Interviewer: The target is a cyclic nucleotide-binding domain-containing protein from an Actinomycetes bacterium.

Target sequence: MSRKTKLDLLREVNLFALCSDKELKRLESLVDEATVPAGTVLIREGEVGVEAYVIVTGTATVTLAGERVGALGPGDAVGEMSLLDRQGPRSATVTADTELAVFVLEPRSFNKLLDEHPGVSKQMAIALARRLRAAEHAPTF

Starting minibinder: MSEARARAMTPEERREAIAEIRRDLRRLRRIANELLNQAGDDDSRIFKKLIAIYSEMIDLYEDLHILLAQQ

In silico complex, binder last:
């Protein structure tokens, strides 16, 4: 019944949580929507040059050398670091656990987004800094 | 790093891995702080570098927590 717009979905993404409405509108014009079936491998360890994804709904598993090392859900970005770091292949495999709704950014579109919209790249960096601070203070015992 | 891989390490291997991760985190933090001192509001190049550095540090902390849990 209720149908969320692309802008509404972008607002729910953690990576874009600090973006203004104007910045989200710019993002809306640069991303595509897609549905990914459960079981699909979005990113394969060792590969280079694949698209970046932002998970809107659903969950995915991160594996390294066949071992589960993490999970991803709504608001998490997939593959954006390899697009920014030309020196490294993908460090892990990401597989859809459920059907995923995703935003798709191609490498050139992703870099163009960040280059043309400095506010977006700033807000993404701040969002990651908050995640990093949480990781620094996580209980280890 | 997986929990299984961390469990398979000897205590000495685990200790060495922890020390290496901590050195890498210190290095990356220094680089990030230097970039922040240079950043203006419109410098997307610096923010792209920060995105990459922070993401790598988050991955390193995840590995660190797994290794520390094996003590």
């Amino acid at each position: 019944m209720s149908r969320k717009t692309k802008l509404d979905l972008l607002r729910e993404v953690n990576l874009f949580a600090l973006c203004s409405d104007k910045e989200l509108k710019r993002l809306e014009s640069l991303v595509d929507e897609a549905t990914v079936p459960a079981g699909t491998v979005l990113i394969r360890e060792g590969e280079v040059g694949v698209e970046a994804y932002v998970i809107v709904t659903g969950t995915a598993t991160v594996t390294l050398a066949g071992e589960r090392v993490g999970a991803l859900g709504p608001g998490d970005a997939v593959g954006e670091m390899s697009l920014l770091d030309r020196q490294g292949p993908r460090s892990a495999t990401v597989t859809a656990d459920t059907e995923l709704a995703v935003f798709v950014l191609e490498p050139r579109s992703f870099n163009k987004l960040l280059d043309e919209h400095p506010g977006v790249s700033k807000q993404m960096a701040i969002a990651l800094a908050r995640r990093l601070r949480a990781a620094e203070h996580a209980p280890t015992f | 790093m997986s929990e299984a891989r961390a469990r398979a390490m000897t205590p000495e291997e685990r200790r060495e891995a922890i020390a290496e991760i901590r050195r890498d985190l210190r290095r990356l933090r220094r680089i990030a702080n230097e970039l922040l001192n240079q950043a203006g509001d419109d410098d997307s190049r610096i923010f792209k570098k920060l995105i990459a550095i922070y993401s790598e540090m988050i991955d390193l902390y995840e590995d660190l927590h797994i290794l520390l849990a094996q003590q």

Designer: All the structures and outcomes here are computed predictions, not laboratory measurements.

Interviewer: The first candidate changes the binder's Arg29 to His and Ile58 to Leu. What happens?

Designer: Predicted binding is about the same, so the starting design remains the parent sequence, the one we build on. In helix 2, His29 replaces a salt bridge to target Glu136 with a hydrogen bond. In helix 3, Leu58 rests against target Arg131 and Leu132, as isoleucine does. Both mutations seem to preserve the job being done.

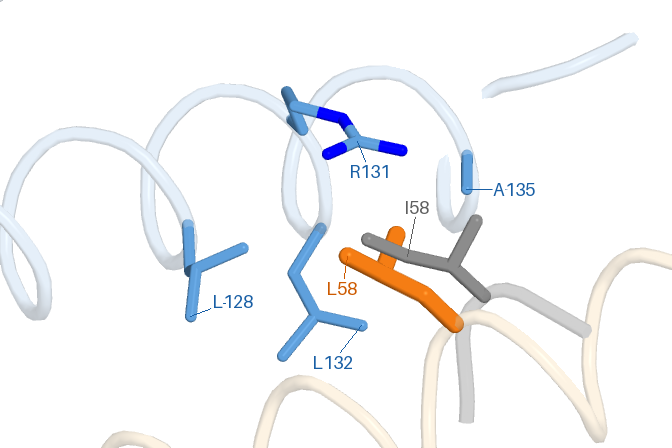
Ile58 to Leu near target Leu128, Arg131, Leu132 and Ala135, with the old side chain gray, the new one orange and target residues blue. Here and below, any dashes link polar atoms that lie close in one sampled model; the text goes by what most predictions agree on, which may be fewer bonds.

Interviewer: What about Met1 to Phe with Leu50 to Tyr?

Designer: The pair is predicted to weaken binding sharply. In the parent, Met1 in the opening loop only grazes target Leu64, and Leu50 in helix 3 grazes target Ala125. The candidate has no reliable placement on the target. Aromatic rings may be too bulky here, but that is a guess.

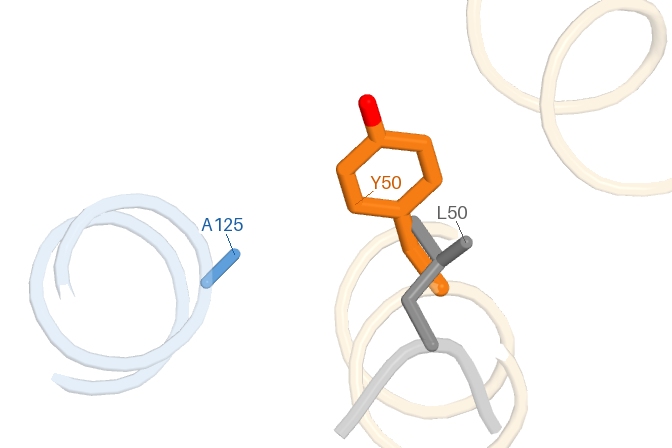
Leu50 to Tyr beside target Ala125.

Interviewer: And Ser2 to Thr with Ser55 to Asp?

Designer: These are predicted to strengthen binding, and both enter the parent sequence. Thr2, with its extra methyl group, meets target Leu64, where serine has no steady partner. Asp55 in helix 3 keeps the contact with target Met81, adds Leu84 and forms a salt bridge with Arg86. The binder's Asp59 also pairs with that arginine, while its Ser44 gains hydrogen bonds to target Ser121 and the Leu114 backbone. Either mutation could be responsible.

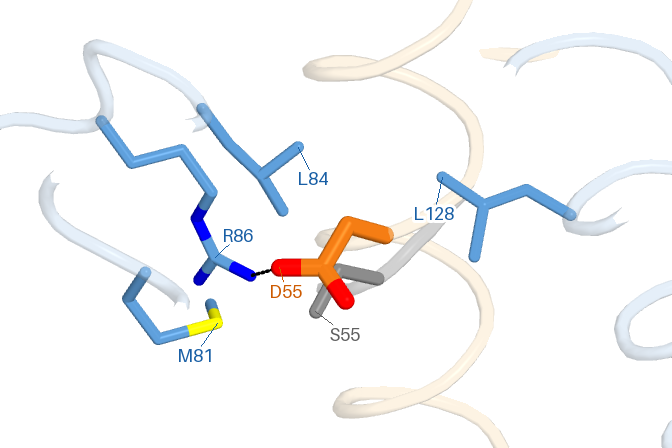
Ser55 to Asp with target Met81, Leu84, Arg86 and Leu128.

Interviewer: How does Asp42 to Ile with Phe47 to Tyr fare?

Designer: It is predicted to weaken binding greatly, and we keep the parent. Asp42, in the loop before helix 3, touches target Pro118, a contact isoleucine loses. Tyr47 still lies against target Ser121 and Lys122. Nearby, binder Asp41 loses its salt bridge to Lys122, and binder Ser44 its hydrogen bond to Ser121. A hydrophobic residue may unsettle this polar loop.

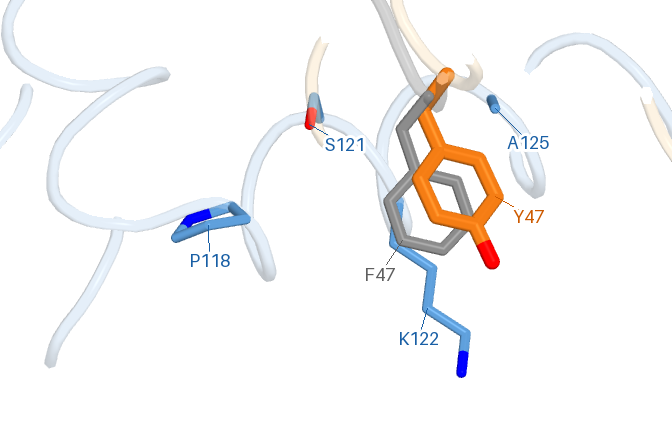
Phe47 to Tyr beside target Pro118, Ser121, Lys122 and Ala125.

Interviewer: Suppose we take Ser44 to Lys and Tyr54 to His.

Designer: That is predicted to weaken binding severely, leaving no dependable bound structure. Ser44, early in helix 3, sits by target Pro118 and hydrogen-bonds to Leu114 and Ser121, and lysine may be too long for that spot. Tyr54 covers target Leu128, Ala129 and Leu132, a hydrophobic patch that a smaller, more polar histidine would probably suit less well.

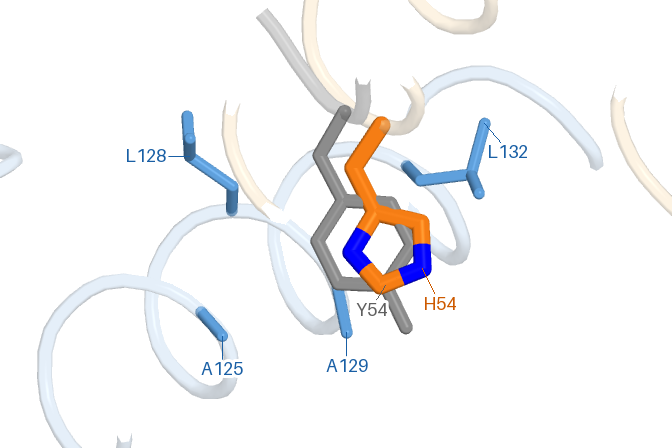
Tyr54 to His with target Ala125, Leu128, Ala129 and Leu132.

Interviewer: What comes of Arg22 to Phe and Tyr61 to Leu?

Designer: Predicted binding hardly moves, so neither is adopted. Position 22 in helix 2 has no steady target contact either way. Leu61 in helix 3 keeps tyrosine's contacts with target Ala135 and Glu136 but misses Leu132. The salt bridges to target Arg86 also disappear, as does the bond from binder Ser44 to target Leu114, which suggests these are dispensable.

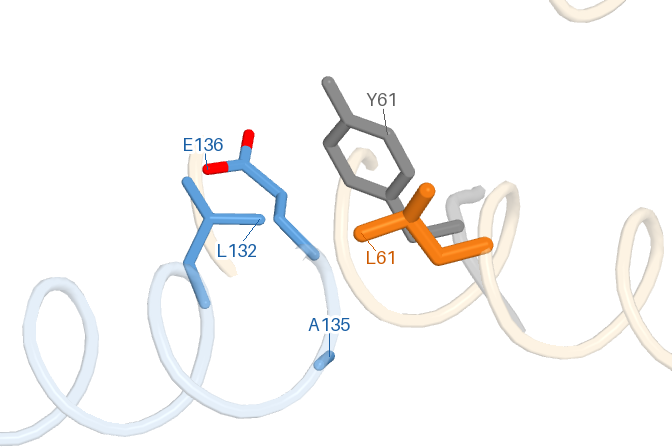
Tyr61 to Leu near target Leu132, Ala135 and Glu136.

Interviewer: Now Ser44 to Asn, together with Ile51 to Phe?

Designer: They are predicted to weaken binding by a wide margin. Asn44 still bonds to target Ser121 and touches Leu114, but loses the backbone bond and Pro118. Phe51, in helix 3, meets the same target residues as isoleucine: Leu84, Ser121, Met124, Ala125 and Leu128. Binder Lys48 loses target Leu114 and Asp115, although binder Phe47 and Ile58 gain contacts. Larger side chains may be nudging the helix out of its best fit.

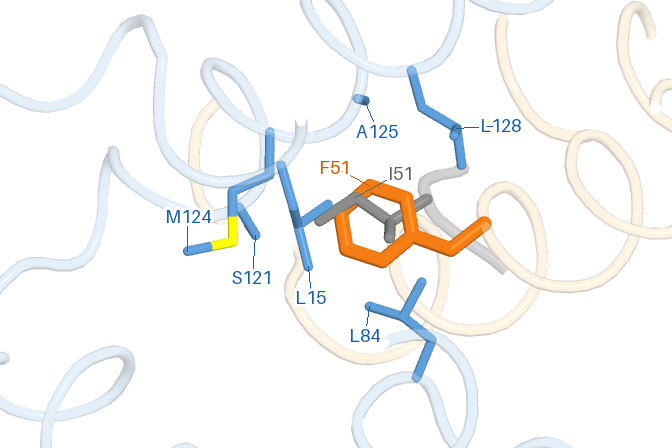
Ile51 to Phe among target Leu15, Leu84, Ser121, Met124, Ala125 and Leu128.

Interviewer: What if Phe47 to Tyr comes with Asp59 to Gln?

Designer: Binding is predicted to stay roughly level, and the parent stands. Tyr47 keeps target Ser121 and Lys122 and adds Ala125, while neutral Gln59 gives up the salt bridge to target Arg86. Binder Ser44 trades target Ser121 for Asp115, and the bridge from binder Asp41 to target Lys122 goes again. Tyrosine therefore looks tolerable, pointing to Asp42 to Ile as the likelier cause of the earlier drop.

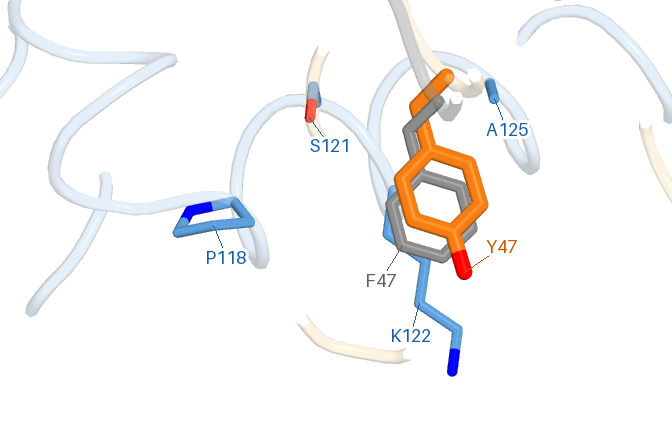
Phe47 to Tyr with target Pro118, Ser121, Lys122 and Ala125.

Interviewer: And Arg29 to Tyr with Ser44 to Asp?

Designer: This candidate is predicted to weaken binding heavily, and its position on the target is uncertain. Tyrosine cannot replace arginine's salt bridge to target Glu136. Aspartate brings a negative charge near target Asp115, where the parent has a small, neutral hydrogen-bond donor. Either could hurt.

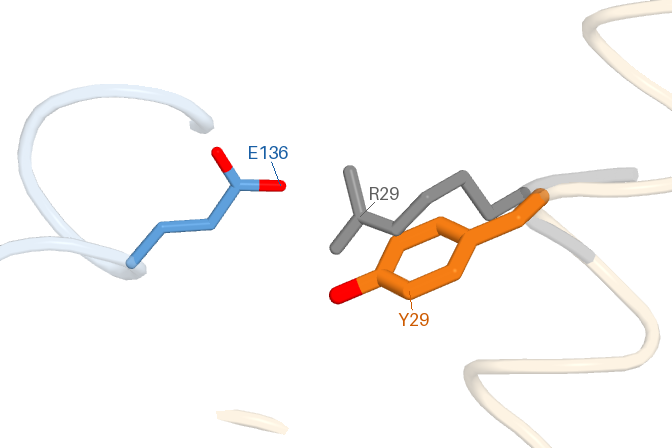
Arg29 to Tyr near target Glu136, laid onto the parent's pose.

Interviewer: How about Ser44 to Asn with Glu56 to Phe?

Designer: Again the mutations are predicted to weaken binding substantially. Asn44 keeps serine's hydrogen bonds to target Leu114 and Ser121, losing only Pro118. Position 56 in helix 3 just brushes target Arg86 with either side chain. The contacts don't explain so large a drop, though both candidates with Asn44 fare poorly.

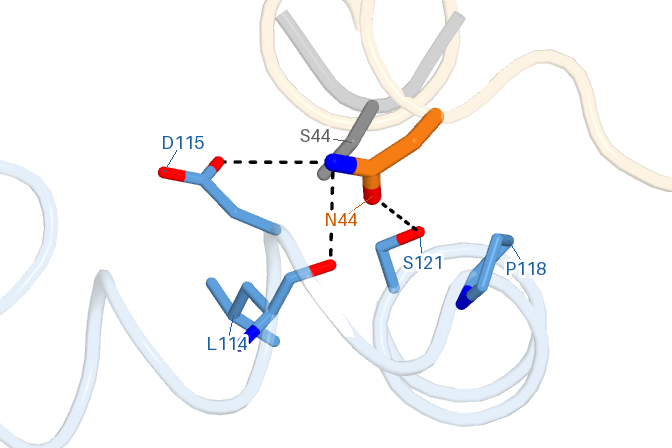
Ser44 to Asn with target Leu114, Asp115, Pro118 and Ser121.

Interviewer: What do Lys48 to Ile and Ile53 to Thr do?

Designer: Together they are predicted to strengthen binding, so both join the parent sequence. Both lie in helix 3. Lys48 hydrogen-bonds to target Asn111, touches Leu114 and forms a salt bridge with Asp115. Ile48 exchanges all that for a hydrophobic contact with target Leu84. Binder Ile58 gains target Leu128, while binder Ser44 loosens its hold and Ile51 loses target Ser121.

Burying nonpolar surface may be worth more here than polar pairings that compete with water. Position 53 has no steady target contact before or after, so Ile48 is the more obvious explanation, but it isn't isolated.

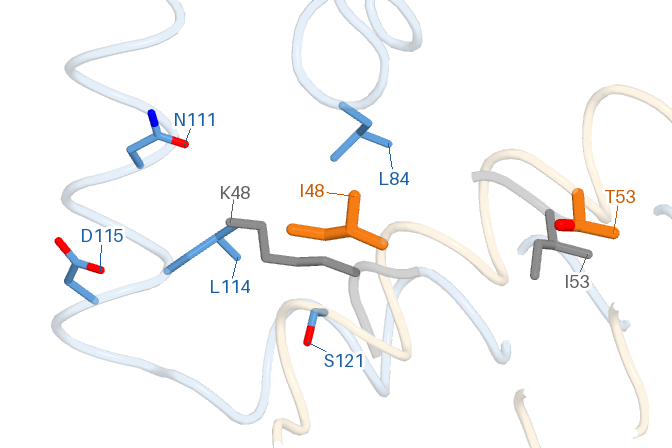
Lys48 to Ile and Ile53 to Thr, with target Leu84, Asn111, Leu114, Asp115 and Ser121.

Interviewer: What about Tyr54 to Asn and Leu68 to Glu?

Designer: They are predicted to weaken binding drastically, with no trustworthy pose. Asparagine removes the ring covering target Leu128, Ala129 and Leu132. Glutamate puts a charge late in helix 3, where leucine leans on target Thr140. As with His54, lost hydrophobic cover is a plausible cause.

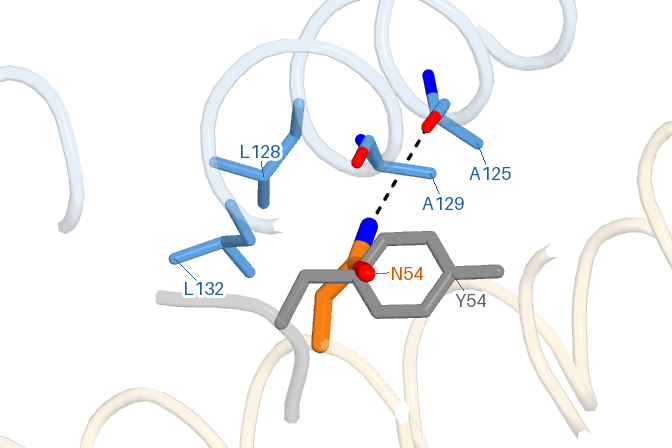
Tyr54 to Asn beside target Ala125, Leu128, Ala129 and Leu132.

Interviewer: And Ser44 to Tyr with Leu50 to Asn?

Designer: The combination is predicted to weaken binding markedly. In this parent, Ser44 only skims target Pro118 and Ser121. Tyr44 reaches target Leu114, Asn50 loses leucine's faint contact with target Ala125, and the binder shifts position. Since serine now contributes little contact, its value may lie in being small.

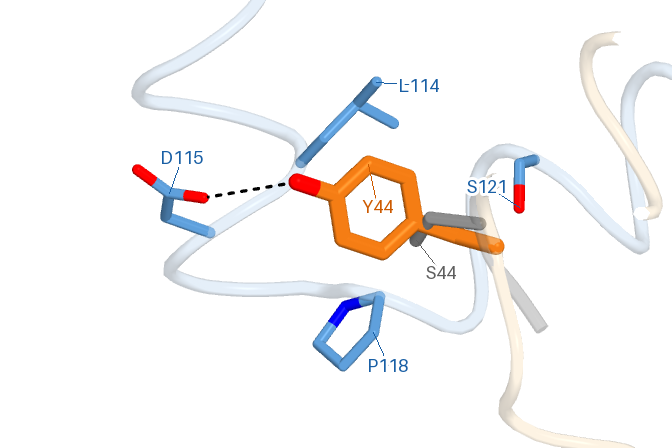
Ser44 to Tyr near target Leu114, Asp115, Pro118 and Ser121.

Interviewer: How does the binder take Met1 to Asp and Ile58 to Glu?

Designer: This is predicted to weaken binding a great deal. Glu58 forms a salt bridge with target Arg131 but abandons Leu128 and Leu132, and binder Ile51 also loses Leu128. Asp1 no longer grazes target Leu64, and binder Thr2 comes away from it too. Even with binder Asp55 regaining target Arg86, charge pairs apparently cannot repay the lost hydrophobic contacts.

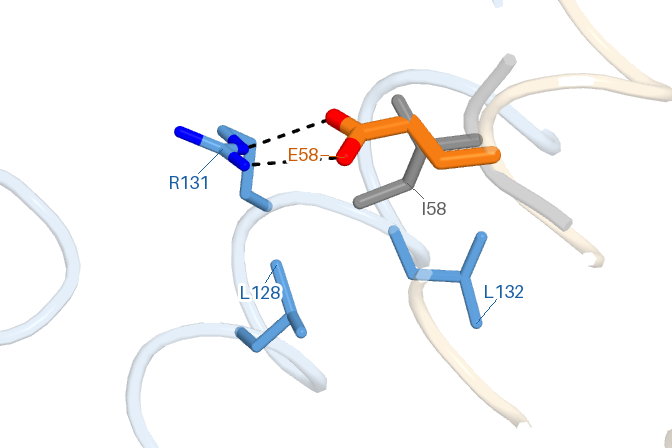
Ile58 to Glu with target Leu128, Arg131 and Leu132.

Interviewer: What of Phe47 to Tyr with Ile48 to Leu?

Designer: Predicted binding is essentially unchanged, so the parent stays. Tyr47 holds the same contacts with target Ser121 and Lys122, while position 48 switches from target Leu84 to Leu114. Either leucine seems to serve as a hydrophobic partner.

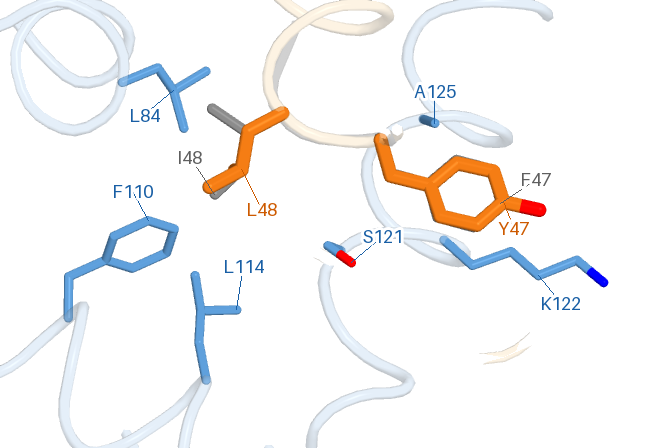
Phe47 to Tyr and Ile48 to Leu, with target Leu84, Phe110, Leu114, Ser121, Lys122 and Ala125.

Interviewer: And Arg29 to Gln with Phe47 to Ile?

Designer: Those are predicted to weaken binding considerably. Gln29 loses target Glu136, which both arginine and histidine engage. Ile47 still touches target Ser121 and Lys122, but may cover them less well than a flat ring. The two effects can't be separated.

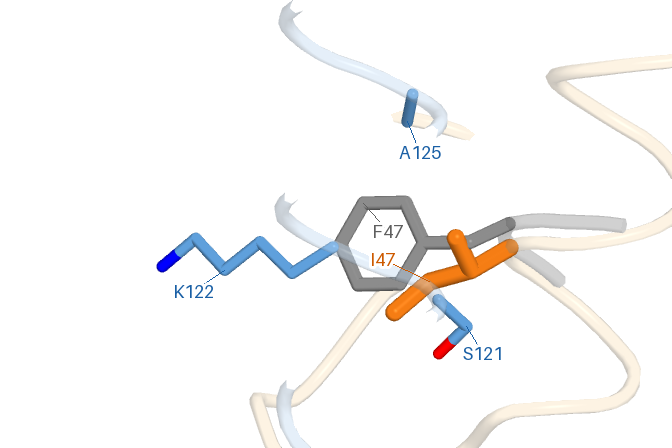
Phe47 to Ile beside target Ser121, Lys122 and Ala125.

Interviewer: What happens with Asp43 to Ala and Tyr61 to Pro?

Designer: The pair is predicted to weaken binding steeply, and no convincing complex emerges. Asp43, at the start of helix 3, has only a glancing contact with target Ser121, whereas Tyr61 lies against target Leu132, Ala135 and Glu136. Leucine is tolerated at 61, so I suspect proline's backbone: lacking an amide hydrogen, it tends to break helices.

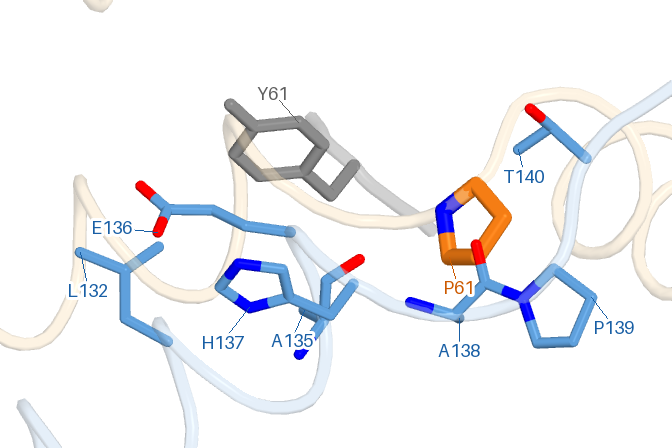
Tyr61 to Pro, laid onto the parent's pose, near target Leu132, Ala135, Glu136 and Thr140.

Interviewer: Which design comes out best overall?

Designer: The one carrying Ser2 to Thr, Lys48 to Ile, Ile53 to Thr and Ser55 to Asp. It is predicted to bind far more strongly than the start, with a confidently modelled interface.

Final sequence: MTEARARAMTPEERREAIAEIRRDLRRLRRIANELLNQAGDDDSRIFIKLIATYDEMIDLYEDLHILLAQQ

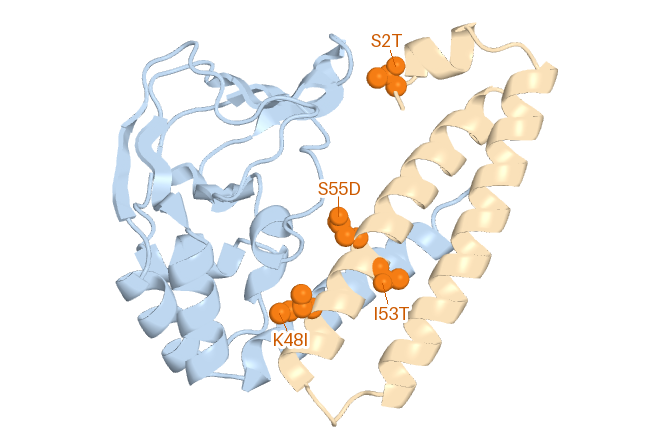
The whole final complex, with the target pale blue, the binder pale orange and side chains that differ from the start as orange spheres.

Interviewer: So what does this target want from a binder?

Designer: The predictions favor an intact helix 3 with a hydrophobic face. The binder's Ile48, Ile51, Tyr54, Met57, Ile58 and Tyr61 together cover target Met81, Leu84 and the helix from Met124 to Glu136. Isoleucine or leucine suits 48 and 58, tyrosine or leucine suits 61, and an aromatic ring suits 47, against target Ser121 and Lys122.

Around that core, they favor a small residue at 44 and arginine or histidine at 29 for target Glu136. Binder Thr2 touches target Leu64 and hydrogen-bonds to Glu67, His65 bonds to the target's Ala135 backbone, and Leu68 meets target Thr140. Binder Asp55 rests on target Met81, but its salt bridge to Arg86 is absent from the final model and seems optional.

Because mutations come in pairs, the warnings are inferences. The predictions argue against extra bulk at 44 or 51, a hydrophobic residue at 42, smaller polar residues at 54, a charge at 58 and proline within the binding helix.